User: The target is a PqqD family protein from Streptomyces.

Target sequence: MESDDLWRNMRPVHDVVAAIESDGSLTLRHESGQEAFVCGPAGAVMWITLQRHGWRLGAAAQELGRLWSMDALWVRVVLGCWLENLLEEGLVMEV

Starting minibinder sequence: MSKEEEAKIAFKLGKYLYEETKEDIIGIYKRRGLSEEELEEILKIFDEKFEEMFENLEKKFEN

Backbone model:
């Protein structure tokens, strides 16, 4: 029950640029890179919500829980899985 | 925005969330070496939680 601390200090890597495409998907790319990582519309919402809350996982999870009428504990699991994939792709980092 | 339009948006986003999250969970747990049985159990719980989400959305937007 201490999942809030699992991702408490995640941030985008400093040169990652995010763009929301016309189909609602999210593209993440390094400024110097040619390849983009693509997330679907749910990823776009999660990225925007994290950015709005200064990348504070707990606050973002509470807002997403209200949006999706979903238990906040489960939202943290969902968000954590998504962030772990971004971490492996080098798009976010622990600080 | 009308309540009907809000409901359409909420269900559409919920459907995307379900599909994207399921793919994420499968990938992460396979990389961690979970057995097929362990993965099946996690996915059962996952499906139950999203079914609850969709039921809650229905109730939220009922007239």
């Amino acid at each position: 029950m201490e999942s809030d601390d699992l991702w408490r200090n995640m941030r985008p890597v400093h040169d990652v640029v995010a763009a929301i495409e016309s189909d609602g998907s999210l593209t993440l790319r390094h400024e110097s890179g040619q390849e983009a990582f693509v997330c679907g519309p749910a990823g776009a919402v999660m990225w925007i919500t994290l950015q709005r809350h200064g990348w504070r996982l707990g606050a973002a999870a509470q807002e997403l829980g209200r949006l999706w009428s979903m238990d906040a504990l489960w939202v943290r699991v969902v968000l954590g899985c998504w962030l772990e994939n971004l971490l492996e792709e080098g798009l976010v980092m622990e600080v | 925005m009308s309540k009907e339009e809000e409901a359409k948006i909420a269900f559409k986003l919920g459907k995307y969330l379900y599909e994207e999250t399921k793919e994420d969970i499968i990938g992460i747990y396979k990389r961690r070496g979970l057995s097929e049985e362990e993965l099946e159990e996690i996915l059962k719980i996952f499906d139950e939680k999203f079914e609850e989400m969709f039921e809650n959305l229905e109730k939220k937007f009922e007239n």

All structures and outcomes here are predictions from a structural model, plausible but not verified by measurement.

The first trial is L13F, at a binder leucine that rests against target V45. Is there any binding penalty?

Advisor: Yes, a penalty is predicted, so the starting design stays. The variant cannot be placed reliably on the target, leaving its contacts unknown. A rigid aromatic ring may fit this spot less well than leucine.

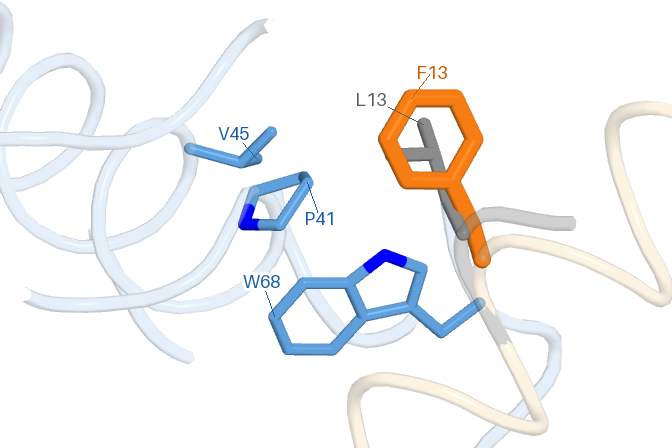
Close-up of L13F with target P41, V45 and W68, showing the old side chain in gray, the new one in orange and target residues in blue. The close-ups each come from a single predicted structure, whose polar contacts are dashed; the text goes by what most predictions agree on, which may be fewer bonds.

User: Binder G27 has no lasting target contact, while K60 hydrogen-bonds to the backbone of target R66. How do G27K and K60R together look for binding?

Advisor: Promising: predicted binding improves, and both are carried forward. K27 forms a salt bridge with target E89, and R60 hydrogen-bonds to target S69 and the backbones of R66 and L67. Arginine's additional hydrogen-bond donors and the new charge pair could each help, though their effects cannot be separated.

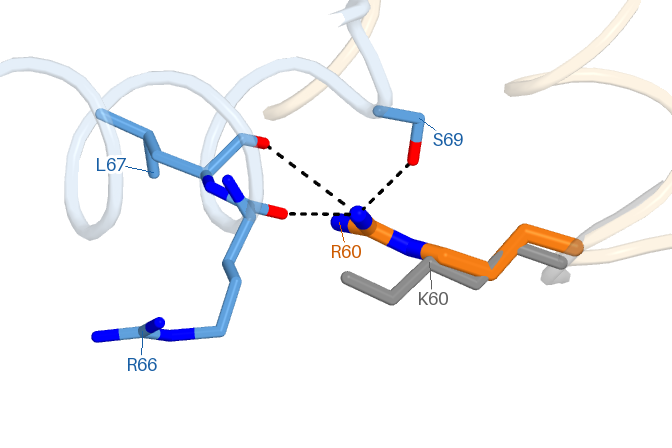
Close-up of K60R with target R66, L67 and S69.

User: Binder Y29 only grazes target C81. Does Y29F reduce how well the binder holds onto the target?

Advisor: Yes, the predicted hold is greatly reduced, and the substitution is dropped. No dependable bound arrangement emerges. Tyrosine's faint contact does not explain why removing its hydroxyl costs so much.

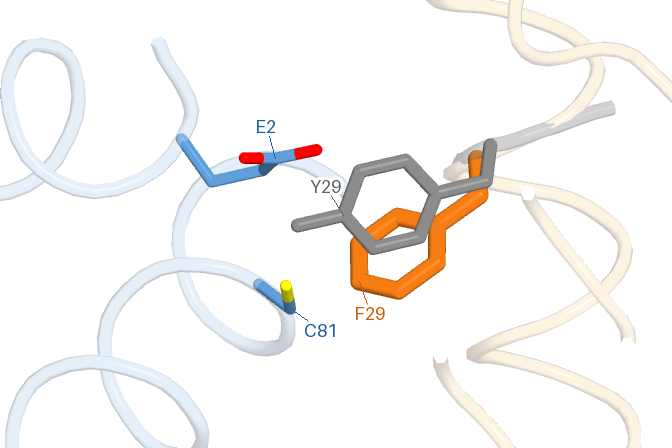
Close-up of Y29F, laid onto the earlier design's pose, with target E2 and C81.

User: Binder D24 lies against target W82 and hydrogen-bonds to target N85. What is your best estimate: does D24N strengthen, weaken or preserve binding?

Advisor: It greatly strengthens predicted binding, giving the best design so far. N24 contacts target C81 and hydrogen-bonds with N85 through both backbone and side chain. Binder R31 also regains a hydrogen bond to target N85. A neutral amide can both donate and accept hydrogen bonds, and is probably easier than a carboxylate to bury here.

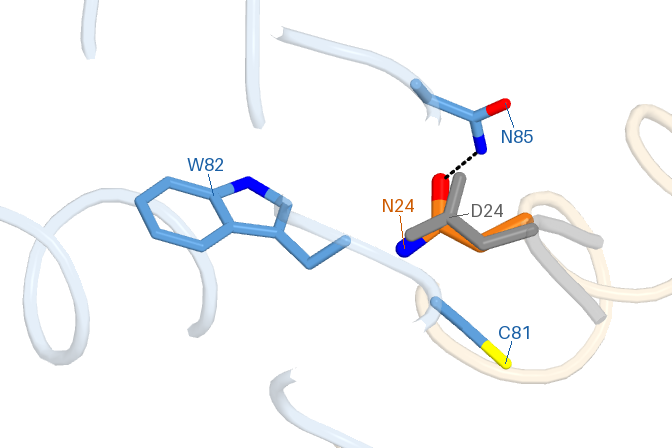
Close-up of D24N with target C81, W82 and N85.

User: D47, on the binder's second helix, makes no consistent contact with the target. Any binding penalty from D47E?

Advisor: Essentially none is predicted, and no bonus either, so D47 stays. Glutamate also fails to engage the target, and keeping the same charge away from the interface probably changes little.

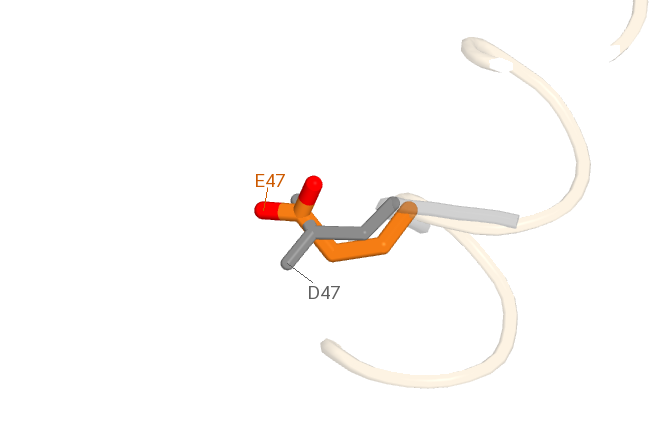
Close-up of D47E, with no target residue near enough to be drawn.

User: Binder K49 leans on target W74, and binder F50 brushes target W74 and V78. How does the trial combining K49L and F50I look for binding?

Advisor: Very poor: modelled binding deteriorates sharply, and neither is kept. The variant's position on the target is too uncertain to assign contacts. Both replacements are hydrophobic, but they may lack the reach of lysine's long chain and phenylalanine's ring. Either could be responsible.

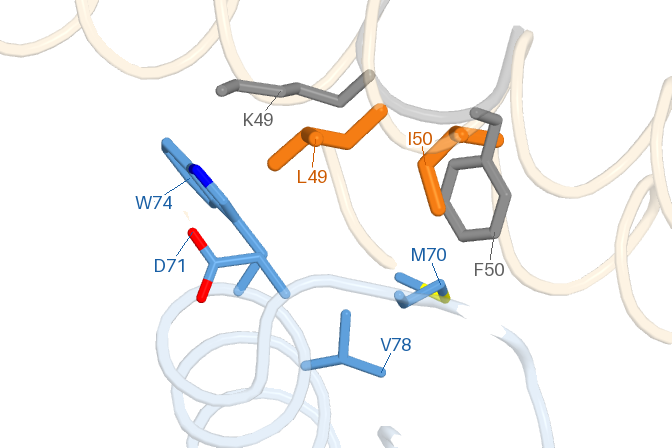
Close-up of K49L and F50I with target M70, D71, W74 and V78.

User: Binder T21 sits against target V78, and binder R32 forms a salt bridge with target E84. Do T21V and R32L together loosen the binder's hold?

Advisor: Yes, the hold is predicted to be far weaker, so both are discarded. There is no trustworthy bound structure to inspect. Leucine cannot form the salt bridge, which is a plausible cause, but losing threonine's hydroxyl may also matter.

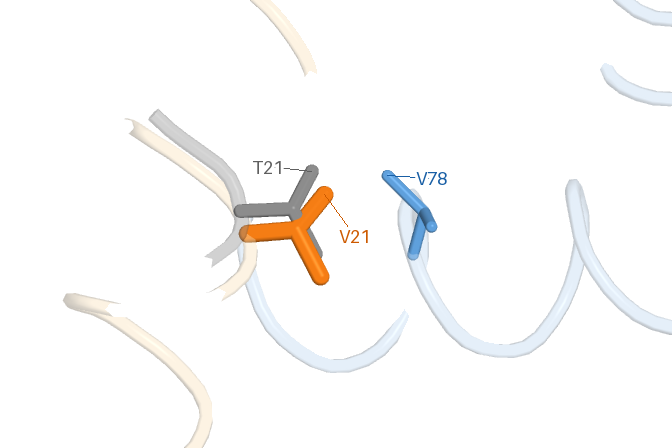
Close-up of T21V with target V78.

User: K3, near the binder's amino terminus, has no stable target contact. Would you expect K3R to strengthen, weaken or preserve binding?

Advisor: It roughly preserves it, by this prediction, and the best design so far is unchanged. Arginine finds no partner on the target either, so exchanging these positive side chains probably goes unnoticed at the interface.

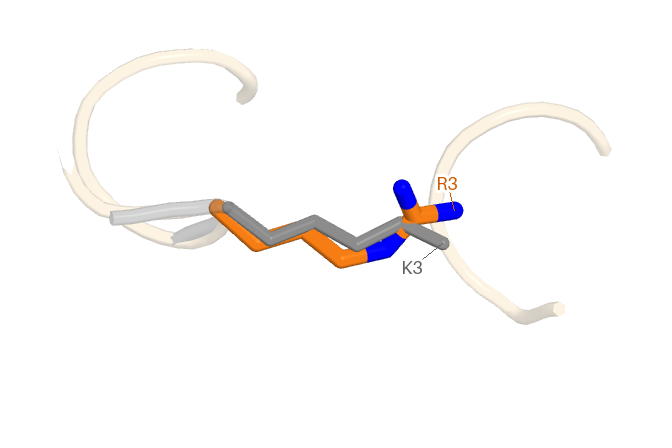
Close-up of K3R, with no target residue close enough to show.

User: Binder Y16 rests on target P41, while binder N24 contacts target C81 and hydrogen-bonds to N85. Any binding penalty from Y16G with N24F?

Advisor: Yes, a large predicted penalty, and neither is retained. G16 merely skims target A42. F24 presses against target W82 and N85 but forms none of asparagine's hydrogen bonds. That loss may hurt, as may placing a flexible glycine within the binder's first helix.

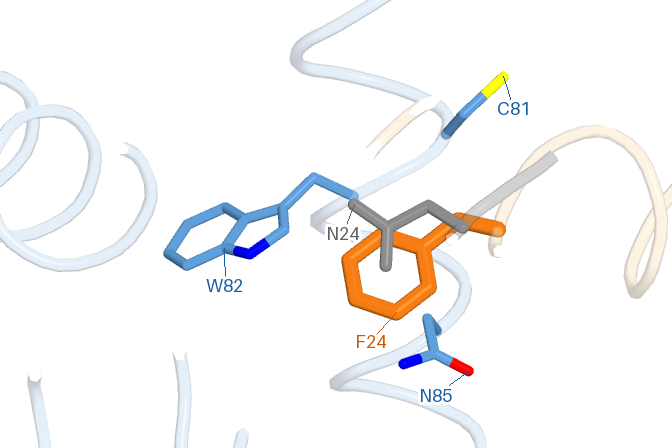
Close-up of N24F with target C81, W82 and N85.

User: Binder Y16 therefore still rests on target P41, and binder I25 lightly touches target C81. How do Y16A and I25V look for binding?

Advisor: Promising: computed binding improves, making this the best design so far. A16 just brushes target P41 and A42, and V25 keeps a light touch on target C81. Elsewhere, binder N24 gains contact with target W82, and binder F50 with target M70. Smaller side chains may let the helices settle more snugly, and alanine favors helix formation, but neither substitution is tested alone.

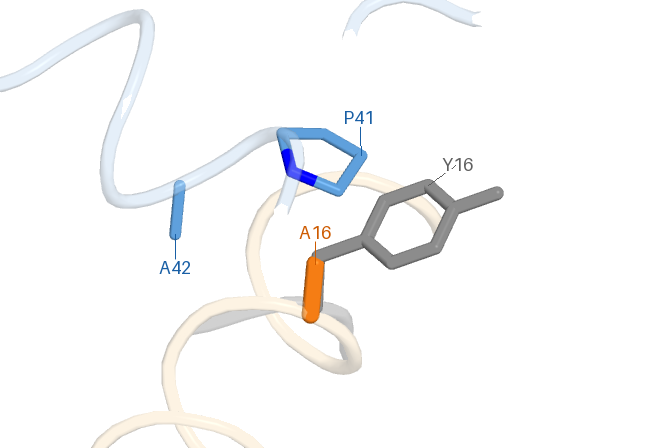
Close-up of Y16A with target P41 and A42.

User: Binder A16 has that slight contact with target P41 and A42. Binder E20 lies against target G40 and A42, hydrogen-bonding to the backbones of A42 and G43. Do A16F and E20Q together reduce the hold?

Advisor: Yes, the modelled hold is much reduced, so A16 and E20 remain. F16 sits on target P41, but Q20 has only glancing contacts around target G40, A42 and G43, without the hydrogen bonds. Backbone NH groups at the start of a target helix likely prefer a negative carboxylate to a neutral amide. Renewed bulk at binder position 16 could contribute too.

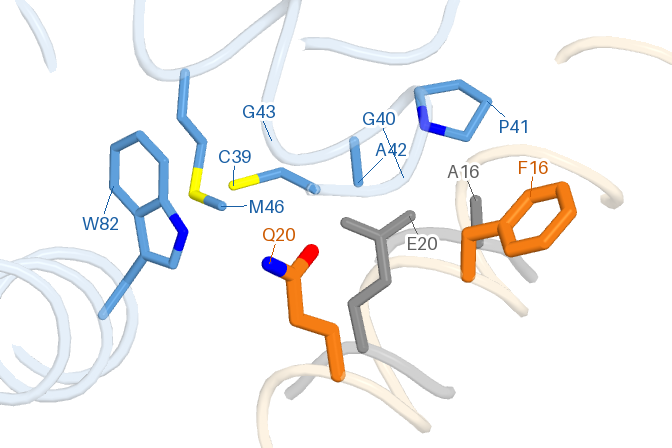
Close-up of E20Q and A16F with target residues including G40, P41, A42 and G43.

User: Binder L13 now shares a backbone hydrogen bond with target W68, and binder L57 grazes target L67, W68 and S69. By your estimate, does L13F with L57I strengthen, weaken or preserve binding?

Advisor: It weakens predicted binding substantially, and both are set aside. F13 contacts target P41, A42, V45 and W68 but loses the hydrogen bond, while I57 has no steady partner. Binder L17 also loses contact with target M46 and V78. The ring may gain its contacts by displacing its neighbors, consistent with the setback from L13F alone, though L57I could add to the cost.

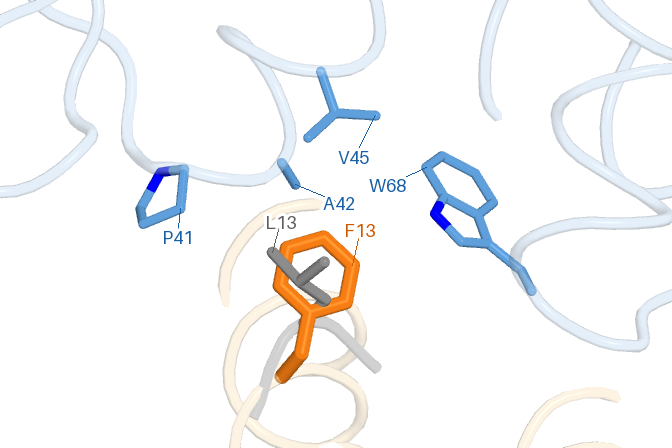
Close-up of L13F with target P41, A42, V45 and W68.

User: Binder E20 hydrogen-bonds to the target backbone at A42 and G43. Binder R31 forms salt bridges with target E84 and E88 and a hydrogen bond with N85. Any binding penalty from E20D plus R31Q?

Advisor: Yes, a heavy one is predicted, and neither goes forward. D20 scarcely reaches target G40 and A42, and Q31 only skims target E88. Binder K27 picks up bonds to target N85 and E88, apparently without making up the loss. Aspartate keeps the charge but seems too short, while glutamine cannot form salt bridges, so both may contribute.

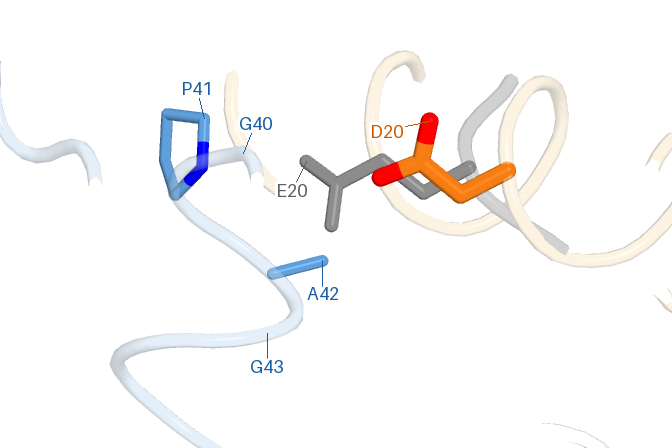
Close-up of E20D with target G40, P41, A42 and G43.

User: Binder R31 retains those links to target E84, N85 and E88, and binder F50 nestles against target M70 and V78. How does R31G with F50Y look for binding?

Advisor: Very poor: predicted binding falls steeply, so the best design so far stands. G31 offers the target no lasting contact, and Y50 keeps target M70 but loses V78. Removing arginine's polar network and adding a hydroxyl to a hydrophobic patch are both plausible causes.

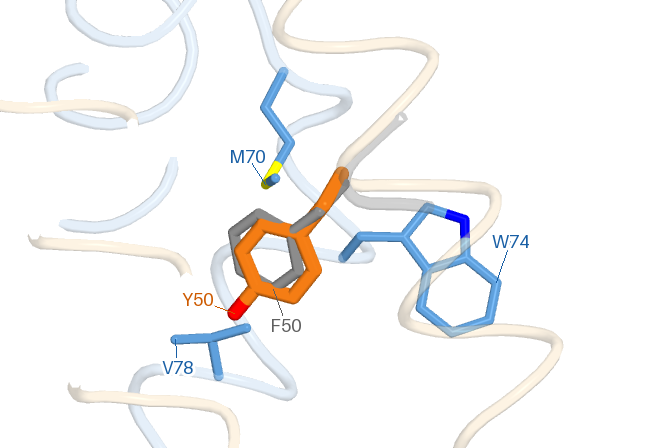
Close-up of F50Y with target M70, W74 and V78.

User: Neither K22 nor Y29 of the binder now touches the target consistently. Do K22V and Y29A together reduce the binder's hold?

Advisor: No, the predicted hold becomes firmer, and both are kept. Neither new residue engages the target, but binder I45 gains contact with target W74, and binder N56 with target S69. The second helix may shift a little, although direct contacts at the substituted positions do not explain the gain.

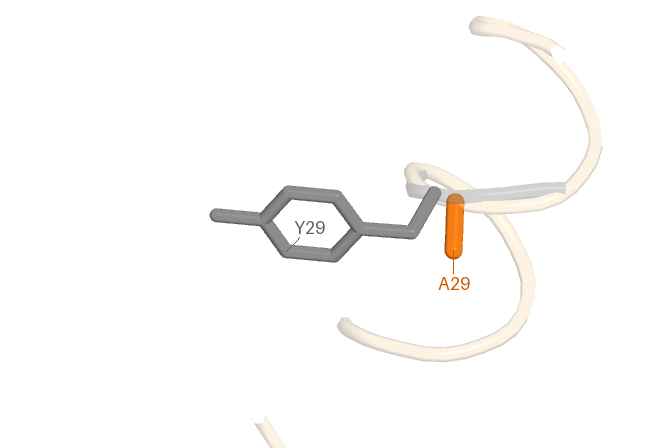
Close-up of Y29A, with no target residue near enough to appear.

User: K44, on the binder's second helix, has no persistent target contact. Would you estimate that K44S strengthens, weakens or preserves binding?

Advisor: It leaves computed binding about the same, and K44 stays. Serine makes no regular contact either, suggesting that this side chain matters little to the interface.

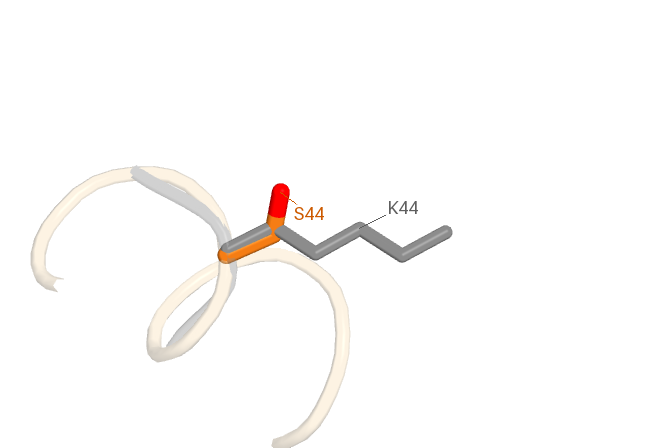
Close-up of K44S, with no target residue within drawing distance.

User: Which design is best overall, and what does this target want from a binder?

Advisor: The best carries Y16A, K22V, D24N, I25V, G27K, Y29A and K60R. Its interface is confidently modelled, and its predicted binding is far better than the starting design's.

Final sequence: MSKEEEAKIAFKLGKALYEETVENVIKIAKRRGLSEEELEEILKIFDEKFEEMFENLEKRFEN

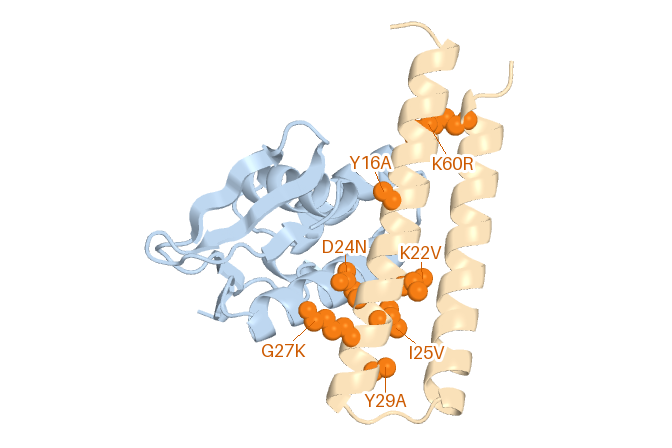
The whole final complex, with the target in pale blue, the binder in pale orange and side chains that differ from the start as orange spheres.

On the binder's first helix, the predictions favor glutamate at 20 to reach the target backbone at A42 and G43, and arginines at 31 and 32 facing the target's acidic E84 and E88 patch. They favor a neutral amide at 24, beside target C81, W82 and N85; D24N is the only gain traced to a single substitution.

The modelled hydrophobic contacts come from binder L13 on target V45, L17 on target A42, M46, W68 and V78, and I28 on target C81. On the second helix, binder I45, F46, K49, F50 and M53 cover the target's W68, M70, W74, V77 and V78 surface, while binder R60 donates hydrogen bonds around target R66, L67 and S69.

The predictions also favor a design with small side chains at binder positions 16, 25 and 29. They argue against phenylalanine at 13 or 29. Less certainly, since those substitutions come in pairs, they discourage shortening or neutralizing E20, putting a ring at 24, removing the charge at 31 or 32, and replacing K49 or F50.